Designing a minibinder against a Companilactobacillus iron and zinc uptake regulator

A surface that mixes charged and oily side chains poses a chemical problem: a binder must shield the nonpolar parts from water without stranding the charges. This site on the Fe2+ Zn2+ uptake regulation protein from Companilactobacillus is such a surface, with glutamates and an arginine lying near tyrosines, a methionine and a leucine. All structures and binding outcomes here are computed, and none has been measured.

Target sequence: MVQTEETYNQAIELLKNDNVRITKQRTSMLDYLFNKRDYYVPITEIDHKLRQEYSRMSYETVYRNVEMLEELHVVETRMFNNGLRAKYQCDFDNLNHSHFICENCGRVVELAAPAIKEVEKKLPNFQIDSQHYEVMGLCDKCLKQQNK

Starting minibinder, 68 residues: NPDLPFTRAEKAEIQEIVDREGGRAREAMRREFGDFAESDEGFLIIFLIRKAIFEEAKREAHRRQRQQ

The predicted pose of the binder on its target:
Amino acid sequence: MVQTEETYNQAIELLKNDNVRITKQRTSMLDYLFNKRDYYVPITEIDHKLRQEYSRMSYETVYRNVEMLEELHVVETRMFNNGLRAKYQCDFDNLNHSHFICENCGRVVELAAPAIKEVEKKLPNFQIDSQHYEVMGLCDKCLKQQNK
Amino acid sequence: NPDLPFTRAEKAEIQEIVDREGGRAREAMRREFGDFAESDEGFLIIFLIRKAIFEEAKREAHRRQRQQ
């Protein structure tokens, strides 16, 4: 579990290194996503939260800020049945993305990636550019509510 | 790692492509769909199109890196 200020500071430093202007709106978005970092957060929820602080902010601005954060690998977006969601994702040193994702509430639990050496044995002389391992289903809370 | 660091010039080129092609898609969306283009669904569609353009621009930039 990573809740340290160090991970958040790494995200801020990444923005600075790419000459991304640090605005109060962008900081507020990043703070909200960081505080909810174990979930894919609906874009509509992000918009609602930010409009409470910045009533004149456009819907388009929310999407552009999410786009910018995703391009910098600070955030990952994903389509759910009821809309787009974004998740704080500061995995700067890990080339493997292995997660359980709850299809109902968007909760994410980190998983160990399959051993790269085992994959390489089956792909001799292949160039492997990335590895993604996702497990989909219902988390323990959502499953318990469903089976009540 | 398929996401090798891009130079400042490469990052600028990628962003230019996204803004140009994404802007054309946005204009077409407004022209063809009117008020729908200003809905959450309309912005979502443009977001996905821009993301696809971004990923393709990165692949092209990486191909050029490998050819050098």

The binder meets the target mainly through its second helix. Each trial makes its replacements in the best design so far, which at first is the starting design, and is compared with it.

1. How would binding shift if the binder took on F43M? It would likely weaken a great deal. The binder's Phe43, in the second helix, rests against target Tyr59, Glu60 and Tyr63, whereas the methionine variant has no reliable modelled placement. Trading a rigid ring for a flexible chain may remove support that this version of the interface needs.

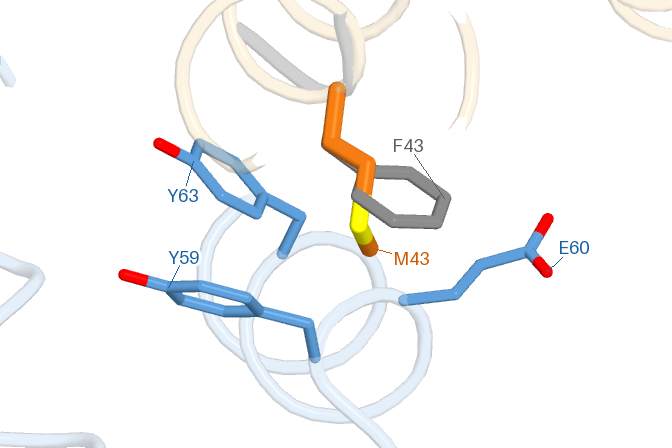
F43M laid onto the earlier design's pose, with the old side chain in gray, the new one in orange and target Tyr59, Glu60 and Tyr63 in blue. In every panel, a dashed line is a polar contact in that particular model; the text counts only contacts that most of the models share.

2. Does P2Y+Q15E bring about stronger binding? No, predicted binding is far weaker, and the complex cannot be modelled with confidence. The binder's Pro2 lies in a loop with no lasting hold on the target, and its Gln15, in the first helix, only grazes target Glu71. A new acid near that glutamate could be repelled, but such faint contacts hardly explain so large a loss.

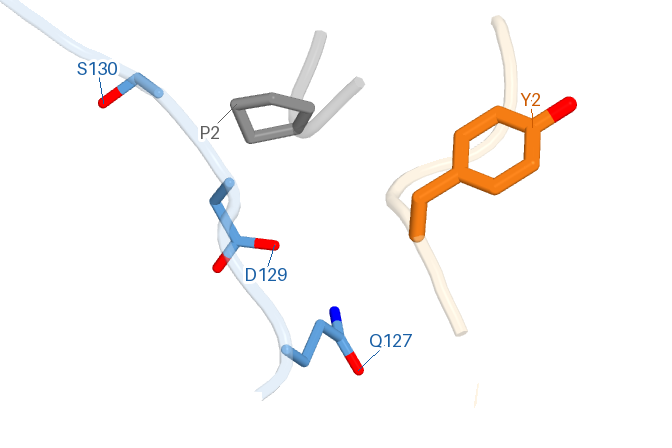
P2Y laid onto the earlier design's pose, near target Gln127, Asp129 and Ser130.

3. Is binding up, down or flat after D40H+F43M? It is predicted to go up. Early in the second helix, the binder's Asp40 offers a hydrogen bond to target Tyr63. His40 keeps that bond and also lies against target Thr44, Tyr59 and Tyr63. Binder Met43 covers the same residues as the phenylalanine did, and binder Arg26 gains a salt bridge to target Glu60. This variant differs from that of trial 1 only by the histidine, whose ring probably supplies packing that aspartate cannot. Both replacements are carried forward.

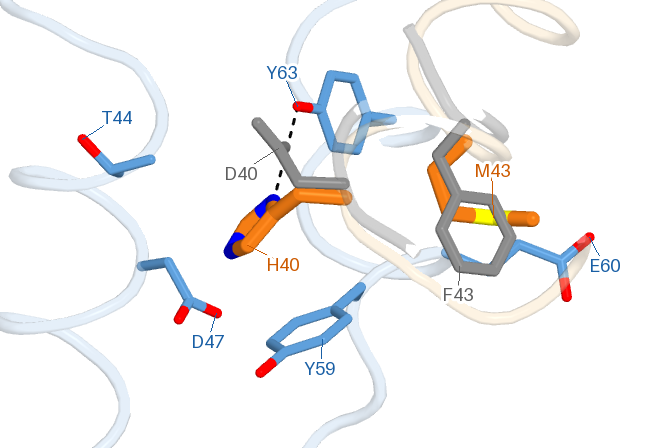
D40H+F43M with target Thr44, Asp47, Tyr59, Glu60 and Tyr63.

4. Does F47W+R50W weaken or strengthen the association? It is expected to weaken it sharply. In the middle of the second helix, binder Phe47 nestles among target Tyr63, Val66, Glu67, Thr77 and Leu84, while binder Arg50 forms a salt bridge with Glu67. The double tryptophan variant finds no convincing arrangement on the target. Crowding, loss of the charge pair, or both could be responsible.

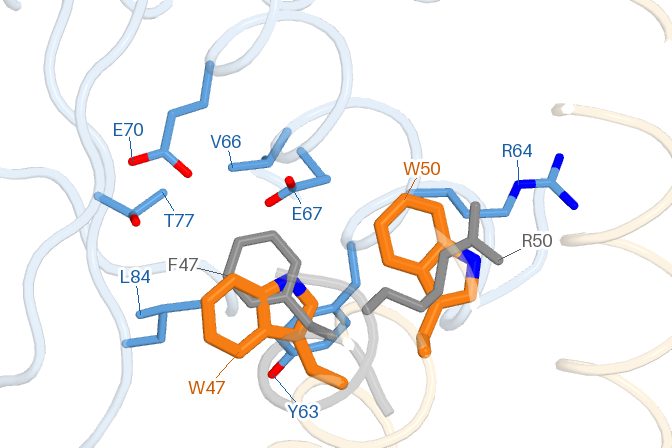
F47W+R50W with target Tyr63, Arg64, Val66, Glu67, Thr77 and Leu84.

5. Is L44F affinity-enhancing, affinity-reducing or affinity-neutral? It is computed to be neutral, so Leu44 stays. At this second-helix position, leucine and phenylalanine both touch target Tyr63, Met79 and Leu84. Nearby, binder His40 gains a hydrogen bond to target Asp47 but stops packing against Tyr63. Binder Phe47 loses target Val66, and binder Phe54 reaches target Glu67. The larger ring seems to redistribute contacts without adding to their worth.

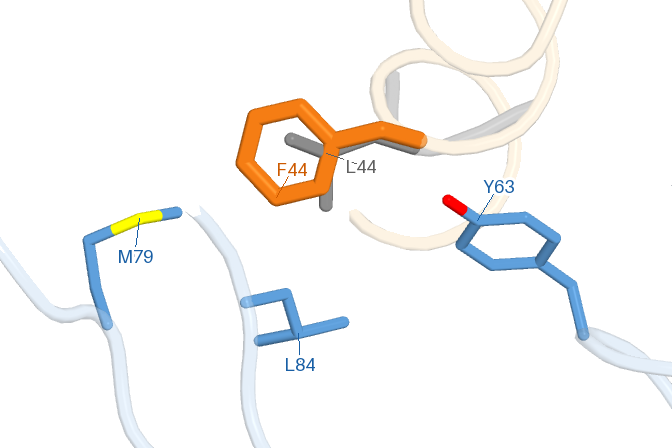
L44F with target Tyr63, Met79 and Leu84.

6. True or false: F47L+L48W and the best design so far bind about equally? False, as the variant is predicted to bind far worse, with no dependable placement. Leucine would fill less of the space that binder Phe47 occupies between target Tyr63 and Leu84. Next along the helix, tryptophan adds bulk where binder Leu48 meets target Met79. Either mismatch might unseat the helix.

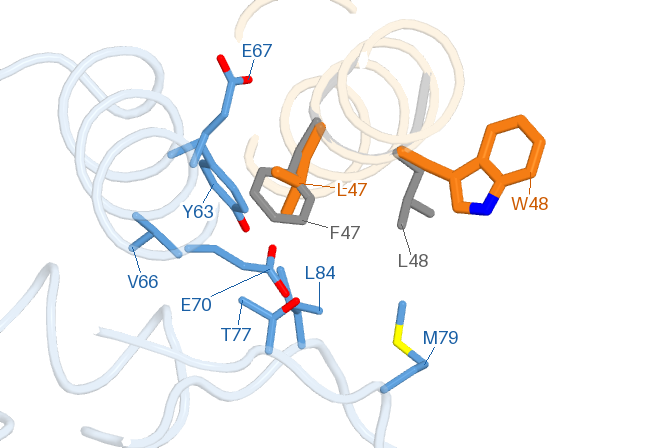
F47L+L48W laid onto the earlier design's pose, among target Tyr63, Val66, Thr77, Met79 and Leu84.

7. How would binding shift with S39E+L44Y? It would probably fall steeply. The binder's Ser39, in the loop before the second helix, just brushes target Tyr59, and its Leu44 sits against target Tyr63, Met79 and Leu84. The variant's position on the target is uncertain. Since phenylalanine is tolerated at 44, ring size alone is an unlikely cause, which leaves the tyrosine hydroxyl, the new loop charge or their combination.

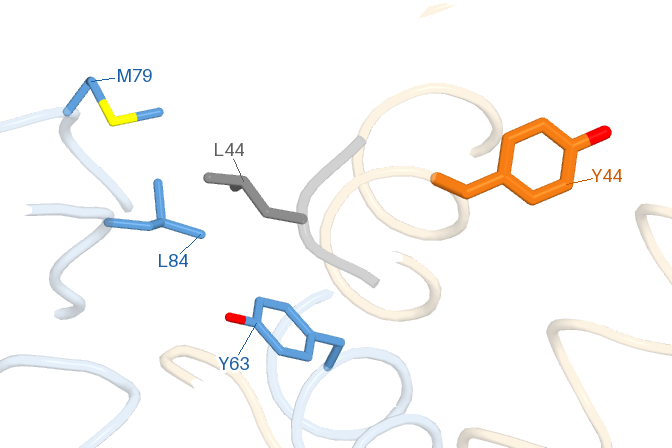
L44Y laid onto the earlier design's pose, beside target Tyr63, Met79 and Leu84.

8. Does L44M+F47R give stronger binding than the best design so far? No, modelled binding weakens greatly, and no trustworthy complex emerges. Methionine preserves the nonpolar character of binder Leu44. Arginine, however, brings a charge to where binder Phe47 covers target Val66 and Leu84. The cost of burying that charge is a plausible explanation, though the pair is not separated.

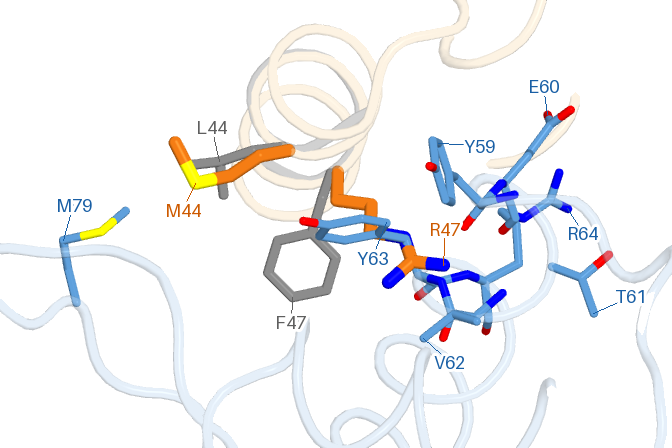
F47R+L44M laid onto the earlier design's pose, near target Tyr59, Glu60, Tyr63, Arg64 and Met79.

9. Up, down or flat: where does binding go after L44E? Up, by prediction. Like the leucine, binder Glu44 touches target Tyr63 and Leu84, but it exchanges Met79 for Gly83 and forms a hydrogen bond to the backbone of Leu84. Binder Lys51 settles against target Glu70 and gives up its hydrogen bond to Thr77, while binder Met43 loses target Tyr59. The new backbone bond, which neither leucine nor phenylalanine side chains can make, probably accounts for the gain. Glu44 joins His40 and Met43 in the best design so far.

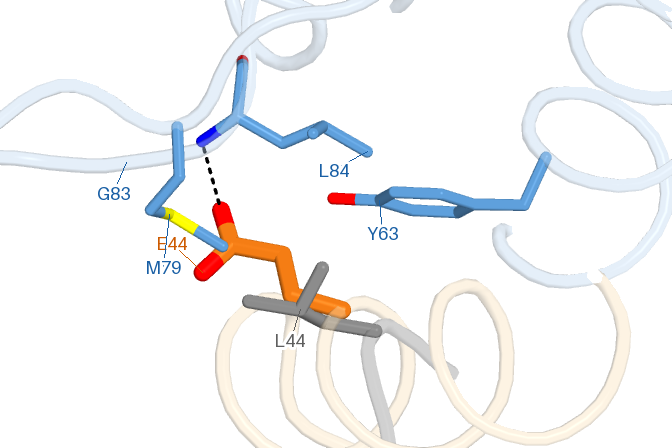
L44E with target Tyr63, Met79, Gly83 and Leu84.

10. Does H40D weaken or strengthen the association? It weakens it severely in the prediction, leaving no well-defined bound arrangement. Binder His40 lies against target Thr44, Asp47, Tyr59 and Tyr63 and hydrogen-bonds to the last of these. Restoring aspartate removes the ring and puts a negative charge near target Asp47. The starting design accommodates Asp40 alongside Phe43, but both variants pairing it with Met43 fare badly, suggesting that the methionine depends on the histidine's support.

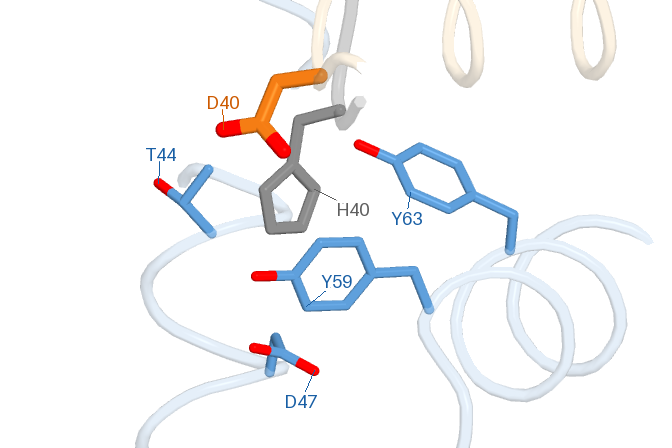
H40D laid onto the earlier design's pose, with target Thr44, Asp47, Tyr59 and Tyr63.

11. Does R26H count as affinity-enhancing, affinity-reducing or affinity-neutral? Its predicted effect is neutral, and Arg26 is retained. From the binder's first helix, the arginine leans on target Glu60 and forms a salt bridge with it. The shorter, mostly uncharged histidine scarcely reaches that residue. The bridge therefore appears to add little, perhaps because water solvates both partners well.

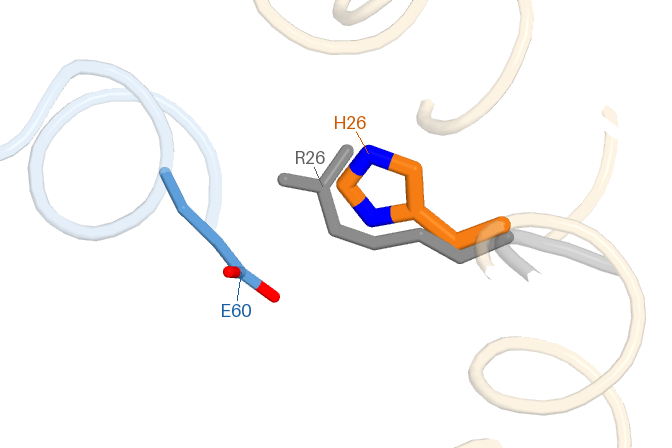
R26H with target Glu60.

12. Is it true that M43Y binds about as well as the best design so far? Yes, the two are modelled as about equal, and Met43 stays. The methionine contacts target Glu60 and Tyr63, and tyrosine extends this to Tyr59. The backbone of binder His40 gains a hydrogen bond to target Tyr63, but binder Arg26 loses its hold on Glu60. With His40 present, position 43 seems to accept either a ring or a flexible chain.

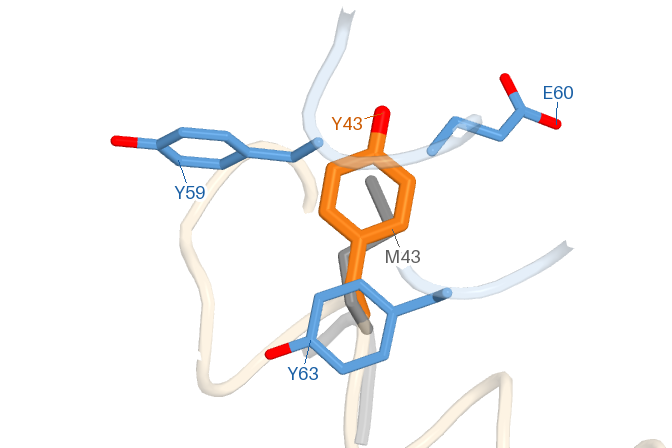
M43Y with target Tyr59, Glu60 and Tyr63.

13. How would binding shift if the binder took on R50E+F54N? It would likely weaken by a wide margin. Binder Arg50 pairs with target Glu67, despite lying near the positive target Arg64, whereas Glu50 faces Glu67 with a like charge. Further along the helix, Asn54 hydrogen-bonds to target Glu71 where Phe54 packed against it, and binder Lys58 gains a salt bridge to Glu71. Turning attraction into repulsion probably outweighs these new bonds, although losing the ring may also contribute.

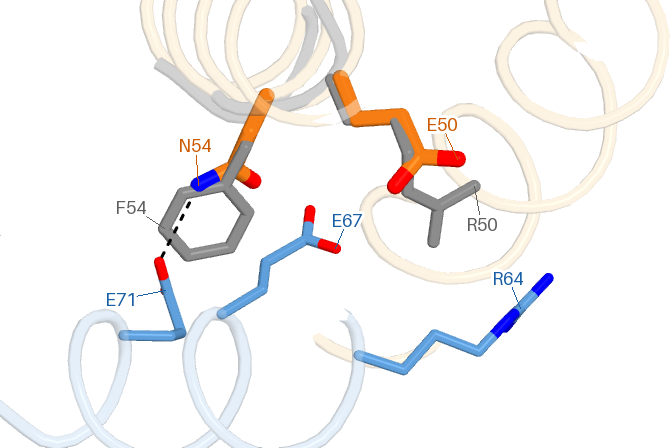
R50E+F54N with target Arg64, Glu67 and Glu71.

14. Does E38I bring about stronger binding? No, predicted binding roughly matches the best design so far, which keeps Glu38. This binder loop position makes only glancing contact with target Tyr59, whichever side chain it carries. The backbone of binder His40 gains a hydrogen bond to target Tyr63, to no evident benefit. Isoleucine presumably has too little surface within reach to bury.

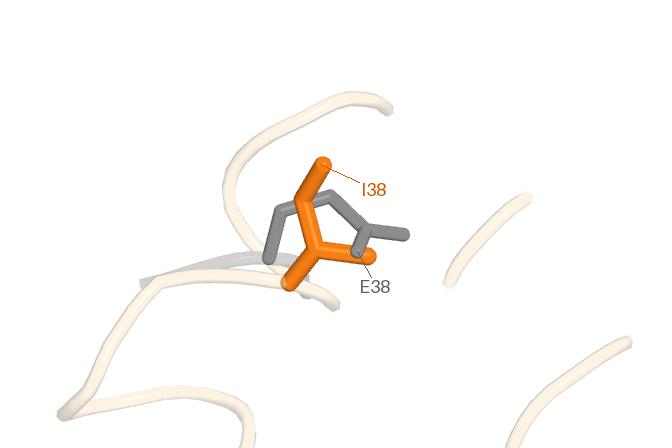
E38I, with no target residue close enough to be drawn.

15. Is binding up, down or flat after F54R? The prediction is flat, so Phe54 remains. Binder Arg54 preserves the ring's packing against target Glu71 and adds salt bridges to Glu67 and Glu71, while binder Lys58 also pairs with Glu71. Meanwhile, binder Arg50 and Lys51 stop packing against target Glu67 and Glu70, respectively. Arginine suits this acidic patch, but its gains may be offset by those losses and by the cost of shedding water.

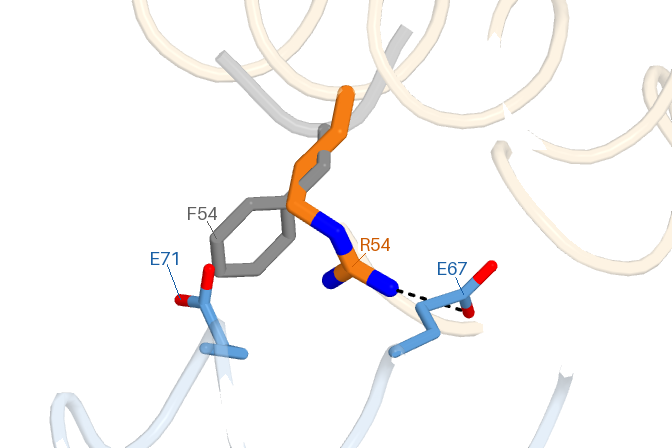
F54R with target Glu67 and Glu71.

16. Does F47R+R50Y weaken or strengthen the association? It is computed to weaken it drastically, with no credible placement of the binder. The pair removes both the ring of binder Phe47, which spans target Tyr63 to Leu84, and the charge with which binder Arg50 engages target Glu67. An aromatic and a positive residue are still present, but apparently they cannot trade places.

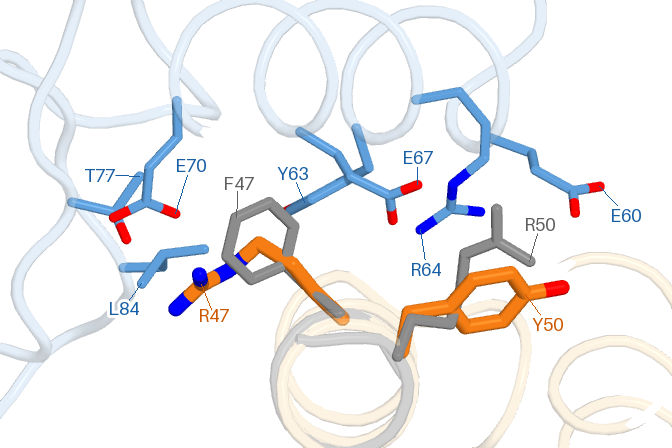
F47R+R50Y laid onto the earlier design's pose, with target Tyr63, Arg64, Glu67, Glu70, Thr77 and Leu84.

17. Is K51M affinity-enhancing, affinity-reducing or affinity-neutral? It is predicted to reduce affinity, and Lys51 is kept. This second-helix lysine lies along target Glu70 and forms a salt bridge with it. Methionine preserves the packing but cannot pair with the acid. With no other contact changing, the charge is the likely source of the lysine's advantage.

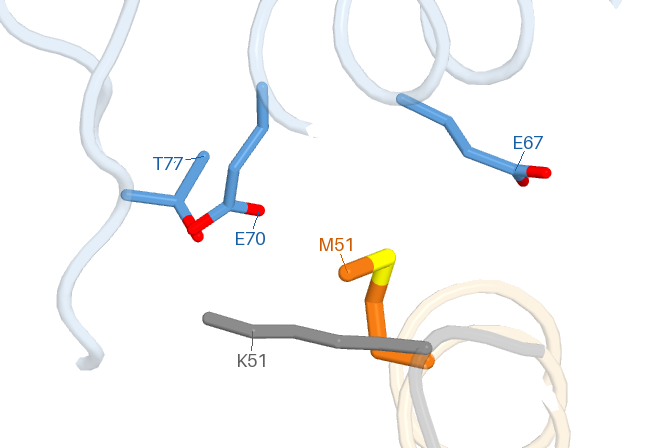
K51M with target Glu67, Glu70 and Thr77.

The best design overall is that of trial 9, carrying D40H+F43M+L44E. It has a confidently modelled interface and is predicted to bind far better than the starting design.

Final sequence: NPDLPFTRAEKAEIQEIVDREGGRAREAMRREFGDFAESHEGMEIIFLIRKAIFEEAKREAHRRQRQQ

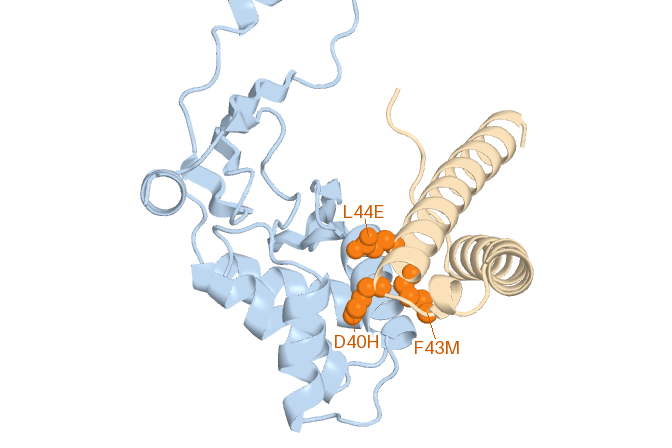
The whole final complex, with the target in pale blue, the binder in pale orange and the side chains that differ from the start as orange spheres.

For this target, the predictions favor a helix that surrounds target Tyr63 with binder positions 40, 43, 44 and 47. Position 40 does best with histidine, which combines packing with a hydrogen bond. Beside it, position 43 takes methionine or tyrosine. At 44, glutamate reaching the backbone of target Leu84 is preferred to leucine or phenylalanine. Phenylalanine is the safest choice at 47, next to Leu48 on target Met79. Every variant altering Phe47 fares far worse, though each also carries a second replacement.

Further along, the predictions favor positive side chains facing the target's acids: Lys51 for Glu70 and, on evidence from paired replacements only, Arg50 for Glu67. Binder positions 26, 38 and 54 tolerate the single replacements tried, and the final design's salt bridge from binder Lys11 to target Asp18 is untested. The choices to avoid are Asp40 together with Met43, loss of the charge at 51, and probably an acid at 50 or a change of size or charge at 47.